Engineer: The target is a gamma-glutamylcyclotransferase from Gammaproteobacteria: MYDSNATEQKLKSDYLFVYGTLRGTCESDAHKEYLRGADFVSPAKIRGKLYLVDYYPGLVLSETEHWALGEVYLIENEAQLHDLDVYEGCAKNSPQPHEYERRIVSAVLSSGENINAWAYIYKQDTSKFKLIESGDFLEK

The starting design is a 75-residue minibinder: MTHPELTWLYTRERRLLNHLKYDREGEIRRAGGPDAAEELRRLKARADRARAELEAEYWEEAPRVLAEERRAAGQ

Predicted structure:
């Protein structure tokens, strides 16, 4: 009873933190397609390092000094989250190894409130990519 | 070539296809011509075909590359 059900529930969220081409402030058609119906909640940040992989960034979690800036959305339903997994290449049947993994992170909203949100965490070697020092993909 | 390298190339190509599609959609919308809706439909059809072809190529090659990689590793 105890622990497996509670643990699985603690690993879920209705929120998604986005930090790259899916941000609404990027004004990209990817945002319009994949976050249609999702409600913007707040600008936000998480502890992590943001790397420029190509025209898009990758986020690596870091406990110490760096912040990655982004936006939190309230996801409309599980199907929307699945479509995002397919787009990011980390759905169950996507070719492996996956470039990203979807994980729960602690996001700090502009209000200062912390919430748990999904985020796509970069899973490949970043040693050859440029660190985005600002933590903001829009100031790379 | 290893299997992870093949998957990486596929991943990069897939992302490039998405990027080019979305950039072109933006151009069509900003231009706002009388045929924009038809141009967007044609662009989507081309992008979908290109993505399907890329996926088919990947799934044709991946088992062979993986099997060769396993044989080279001594099983």

Where does it sit?

Analyst: Its first helix runs from the target's Pro95–Glu99 loop, past Tyr55, Tyr87 and Glu88, to an acidic stretch around Asp29 and Glu33. Its second helix touches target Pro95. Every structure and outcome here is computed, so any verdict on binding is a prediction and not a measurement. Each variant is built on, and compared with, the best design so far, the incumbent.

Engineer: Take T11Y with E25R. Binder Thr11 packs on target Glu99, and binder Glu25 lies against the like-charged target Asp29. Does the variant gain or lose affinity?

Analyst: It is predicted to lose a great deal. No reliable pose emerges, so there are no new contacts to read. Tyrosine may be too bulky at position 11, but this pair can't assign blame.

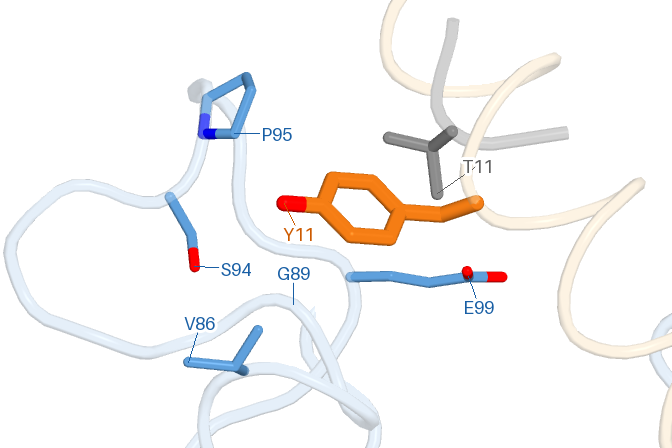
T11Y near target Pro95 and Glu99, with the old side chain gray, the new one orange and target residues blue. These views use one predicted model apiece and draw its polar contacts as dashes; the text counts only contacts that most of the models share.

Engineer: Binder Trp8 packs on target Glu99. Binder Tyr22 contacts target Asp29, Ala30 and Tyr87 and hydrogen-bonds to Glu33. Briefly: W8L with Y22L, and binding?

Analyst: Predicted to improve, so both edits carry forward. Leu8 touches target Pro97, Glu99 and Gln124, while Leu22 keeps to Ala30 and Glu33. Elsewhere, binder Asn18 gains a hydrogen bond to target Tyr34, and binder Thr7 and Arg14 each lose one to target backbone. The smaller side chains may let the helix settle differently, though neither edit earns the credit alone.

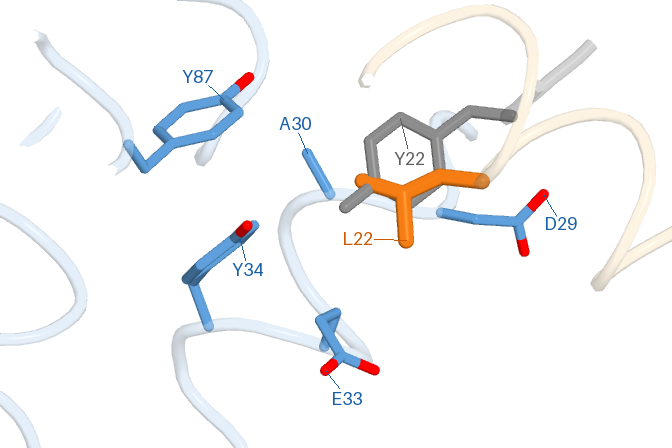
Y22L beside target Asp29, Ala30, Glu33, Tyr34 and Tyr87.

Engineer: Binder Glu25 now sits close to target Glu33. Is E25R alone worth pursuing?

Analyst: Yes, it is predicted to bind better and becomes the incumbent. Arg25 forms a salt bridge with target Glu33, presumably turning repulsion into attraction. That also casts suspicion on T11Y in the first variant, although the background differs.

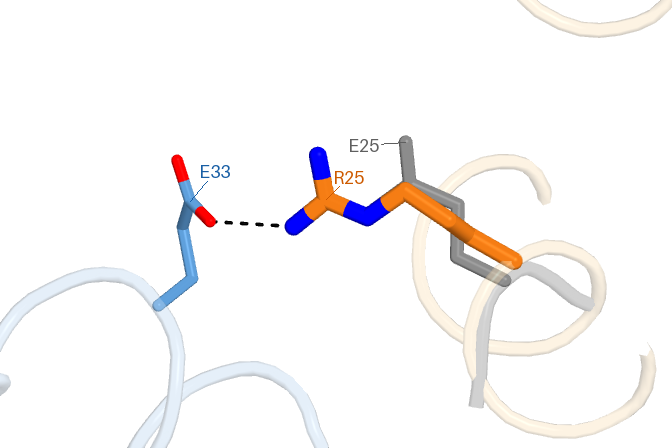
E25R beside target Glu33.

Engineer: Binder Leu8 rests on target Pro97, Glu99 and Gln124, and binder His19 on target Tyr55. Is L8R with H19F expected to increase affinity?

Analyst: No, a large decrease is expected, and the binder has no dependable placement. One edit puts charge into a packing site and the other removes a polar ring. Either could be responsible.

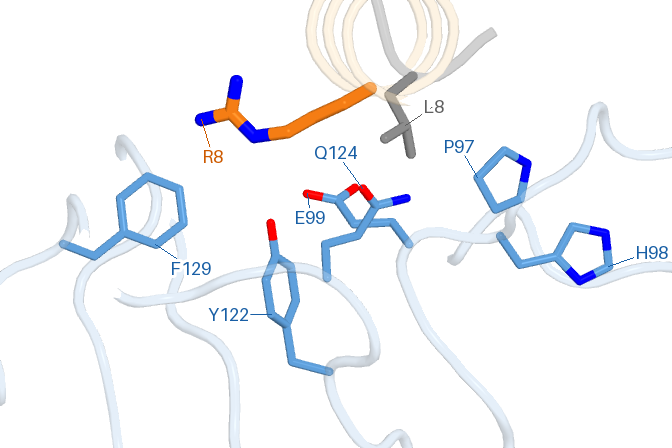
L8R among target Pro97, Glu99, Tyr122 and Gln124.

Engineer: Binder Arg12 forms a salt bridge with target Glu99. Does R12H represent an improvement?

Analyst: No, the prediction is a large regression. His12 packs on target Asp54 and Tyr56 and hydrogen-bonds to Asp54, but the bridge is gone. Histidine is shorter and mostly neutral, so its new contacts probably can't replace that charge pairing.

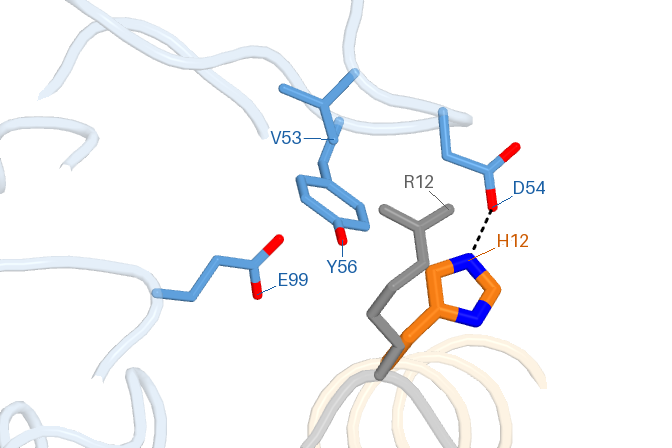
R12H near target Asp54, Tyr56 and Glu99.

Engineer: Binder Gly26 only grazes target Asp29. Imagine a version differing just by G26P. How would its affinity compare?

Analyst: Much lower, by prediction. Pro26 packs on target Asp29, and binder Arg25 gains a salt bridge there, but binder Arg30 loses its own. The hydrogen bond from binder Asn18 to target Tyr34 also goes. Proline lacks the backbone NH that a helix uses, so it probably distorts this segment.

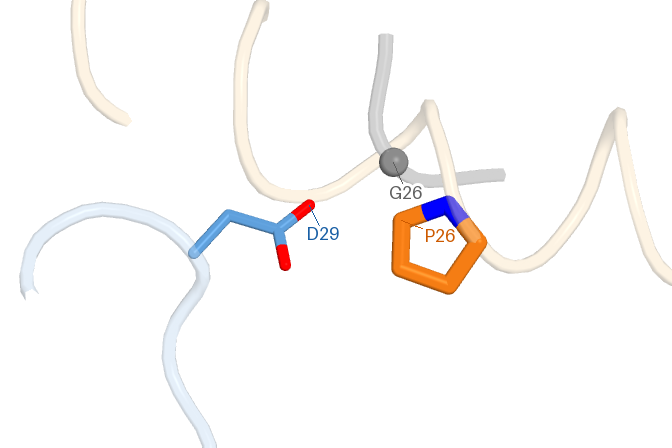
G26P beside target Asp29.

Engineer: Binder Lys21 has no lasting contact with the target in the incumbent. Does K21Y gain or lose affinity?

Analyst: Neither; predicted affinity is about the same, and the incumbent stays. Tyr21 finds no steady partner either, and an aromatic ring presumably adds little with nothing to lie against.

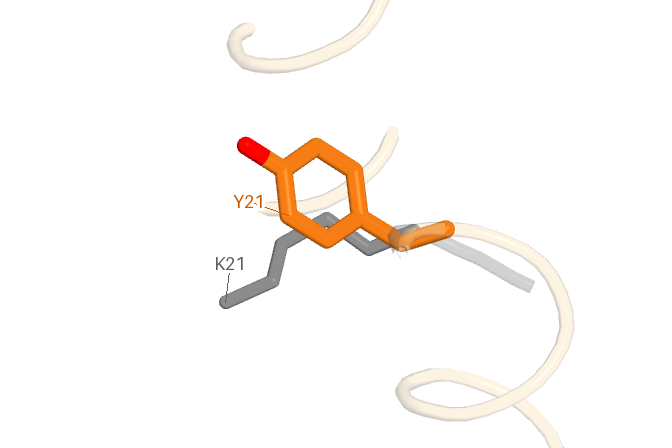
K21Y, with no target residue near enough to draw.

Engineer: Back to binder Arg12 and its bridge to target Glu99. What does R12L do for binding?

Analyst: It severely impairs predicted binding, leaving no trustworthy pose. Leucine suits a helix but can't pair with a carboxylate. Together with histidine, it suggests that position 12 needs arginine's reach and positive charge.

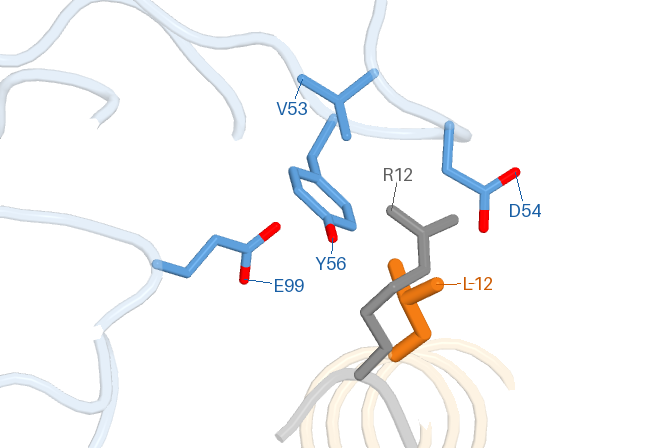
R12L near target Val53, Asp54, Tyr56 and Glu99.

Engineer: Binder His19 packs on target Tyr55, and binder Arg25 pairs with target Glu33. Is H19W with R25Y worth pursuing?

Analyst: No, it is predicted to bind far worse. Trp19 spreads over target Thr21, Ser28 and Tyr55, and binder Asn18 picks up target Tyr87, but Tyr25 holds nothing steadily. The lost salt bridge is a plausible cause, though tryptophan may contribute. More packing doesn't guarantee a better design.

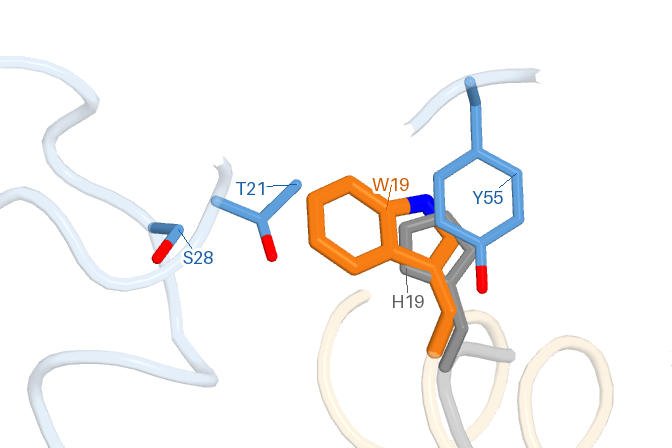
H19W beside target Thr21, Ser28 and Tyr55.

Engineer: Now L8R by itself, replacing the leucine that touches target Pro97, Glu99 and Gln124. Should affinity increase?

Analyst: No, a steep decrease is expected, again without a settled pose. This edit is enough to account for the earlier pair's result, leaving H19F unjudged. Despite target Glu99 nearby, the spot seems to favor nonpolar packing, perhaps because a charged group would be partly buried.

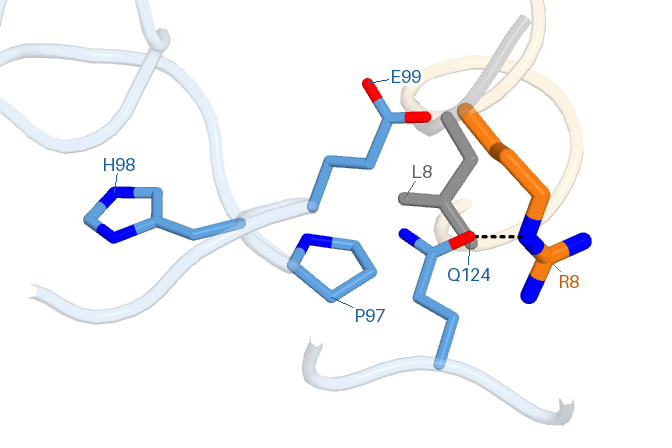
L8R beside target Pro97, His98, Glu99 and Gln124.

Engineer: Binder Leu22 touches target Ala30 and Glu33, and binder Trp59, on the second helix, packs on target Pro95. Is L22F with W59Y an improvement?

Analyst: Yes, a predicted improvement, and both edits join the incumbent. Phe22 lies against target Asp29, Ala30, Glu33, Tyr34 and Tyr87, while Tyr59 merely brushes Pro95. Binder Arg14 and Leu16 gain hydrogen bonds involving backbone, to target Tyr87 and Tyr55 respectively, though binder Asn18 and Arg30 each lose a polar contact. A flat nonpolar ring filling the patch is the likelier explanation, but the edits aren't separated.

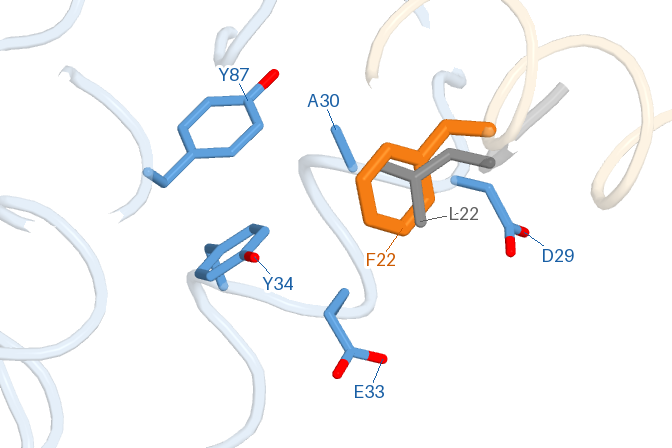
L22F among target Asp29, Ala30, Glu33, Tyr34 and Tyr87.

Engineer: Binder Arg30 makes only glancing contact with target Glu27. How would a version with just R30F compare?

Analyst: Its predicted affinity is far lower, with no credible pose. That faint contact doesn't explain so large a drop. Arginine might offer longer-range attraction to this acidic region, or support the binder's own fold.

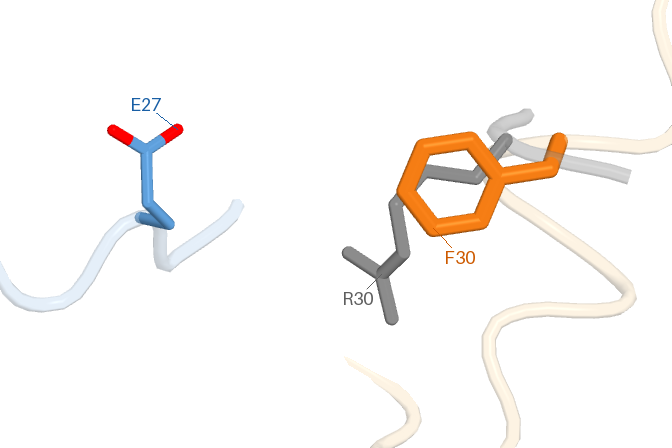
R30F near target Glu27, with the variant laid onto the earlier design's pose.

Engineer: Binder Leu8 currently packs on target Pro97 and Gln124. Does L8M gain or lose affinity?

Analyst: Neither; it is predicted to be roughly level, so leucine stays. Met8 keeps both contacts and adds target Glu99, while binder Arg12 comes near the like-charged target Lys128. A flexible nonpolar chain of similar size appears to do the same job.

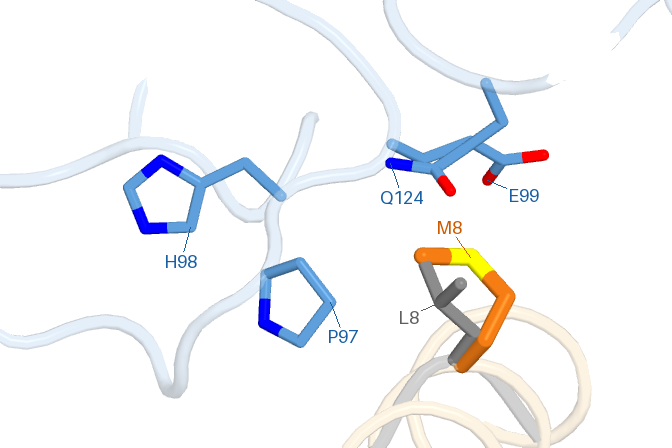
L8M beside target Pro97, His98, Glu99 and Gln124.

Engineer: Binder Asp23 has no consistent partner, and binder Gly26 skims target Asp29. Briefly: D23T with G26A?

Analyst: No real effect is predicted, and neither is kept. Thr23 brushes target Ser28, Ala26 packs on Asp29, and binder Phe22 gains a backbone-to-backbone hydrogen bond with that aspartate. Since alanine fits here, proline's trouble more likely comes from its backbone constraints than from simply adding a side chain.

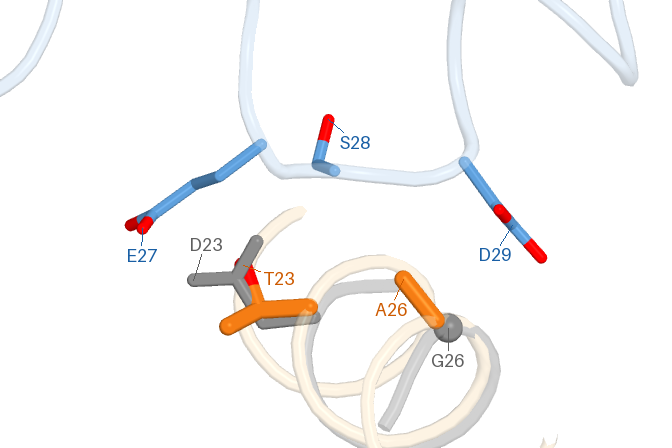
G26A and D23T near target Glu27, Ser28 and Asp29.

Engineer: Binder Thr11 now hardly touches target Glu99, while binder Phe22 fills the patch around target Ala30, Tyr34 and Tyr87. Is T11V with F22Q worth pursuing?

Analyst: No, it is predicted to bind much worse. Val11 remains marginal. Gln22 touches target Asp29 and Ala30 and hydrogen-bonds to Glu33, but loses both tyrosines. Binder Thr7 regains a hydrogen bond to target Gln96, while binder Arg14 and Leu16 lose theirs. I suspect the missing ring, though valine isn't cleared.

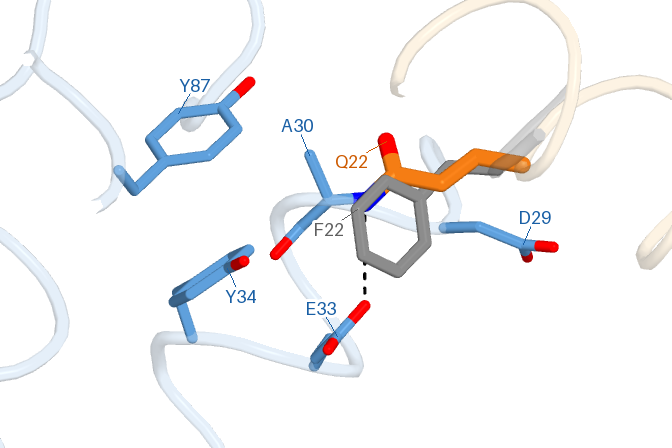
F22Q among target Asp29, Ala30, Glu33, Tyr34 and Tyr87.

Engineer: Binder Pro4 rests on target Pro97, and binder Asp23 still lacks a partner. Is P4A with D23T expected to raise affinity?

Analyst: No; little change is expected, and the incumbent holds. Ala4 still packs on target Pro97, and Thr23 grazes Ser28. The backbone hydrogen bond between binder Phe22 and target Asp29 appears again, still without evident benefit. A small nonpolar side chain seems sufficient at position 4.

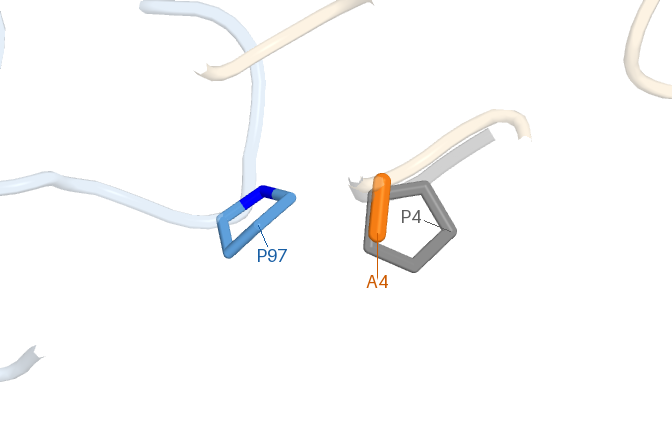
P4A beside target Pro97.

Engineer: Binder Asn18 packs on target Tyr87, and binder Arg29 forms a salt bridge with target Asp29. Does N18L with R29H improve binding?

Analyst: No, predicted binding is neither better nor worse, so neither edit is kept. Leu18 retains target Tyr87, while His29 scarcely reaches Asp29. That bridge may be dispensable because binder Arg25 also pairs with the aspartate in the incumbent, or the two edits may offset each other.

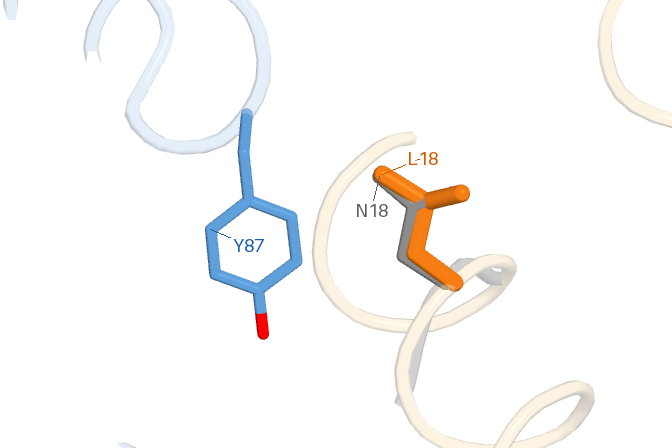
N18L beside target Tyr87.

Engineer: Binder Thr7 lies along target Pro95, Gln96 and Pro97. Binder Leu16 packs on target Tyr55 and hydrogen-bonds to it through its own backbone. How would T7F with L16S compare?

Analyst: Predicted affinity is much lower, and the binder adopts a different pose. Phe7 touches target Val86, Ser94 and Pro95, while Ser16 only skims Tyr55 and Tyr56. Added bulk against the loop, lost packing on Tyr55, or both could displace the helix.

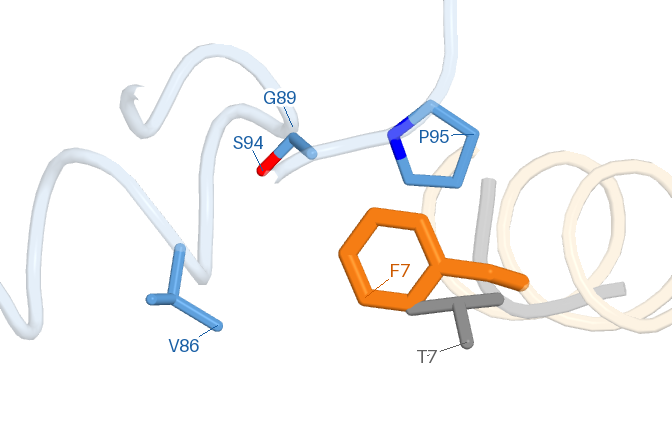
T7F near target Val86, Gly89, Ser94 and Pro95, with the old binder laid onto the new pose.

Engineer: Which design is best overall?

Analyst: The one carrying W8L, Y22F (by way of leucine), E25R and W59Y. It is predicted to bind far better than the start, with a confidently modelled interface: MTHPELTLLYTRERRLLNHLKFDRRGEIRRAGGPDAAEELRRLKARADRARAELEAEYYEEAPRVLAEERRAAGQ

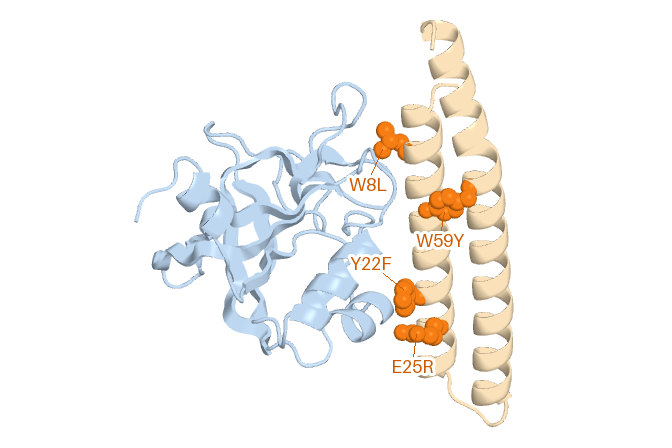
The whole final complex, with the target pale blue, the binder pale orange and side chains that differ from the start as orange spheres.

Engineer: So what does this target want from a binder?

Analyst: The predictions favor a helix that combines arginines facing acidic residues with well-fitted nonpolar packing. Binder Arg12 pairs with target Glu99 and hydrogen-bonds to Tyr122, and binder Arg25 pairs with target Asp29 and Glu33. Binder Arg30 is worth retaining despite its sparse contacts. Binder Arg14 bonds to the backbone of target Val86 and Tyr87, and binder Arg15 bridges target Glu88 and Glu99, though neither is tested by an edit.

For packing, they favor leucine or methionine at binder position 8, against target Pro97 and Gln124, and probably phenylalanine at 22, against target Ala30, Tyr34 and Tyr87. Binder Leu16 and His19 cover target Tyr55. Binder positions 4, 18, 21, 23 and 29 look more forgiving.

They argue against arginine at binder position 8, histidine or leucine at 12, an acid at 25, proline at 26 and phenylalanine at 30. Large rings at 7 or 11, serine at 16, glutamine at 22, and tryptophan at 19 or tyrosine at 25 also look risky, though that evidence comes only from paired edits.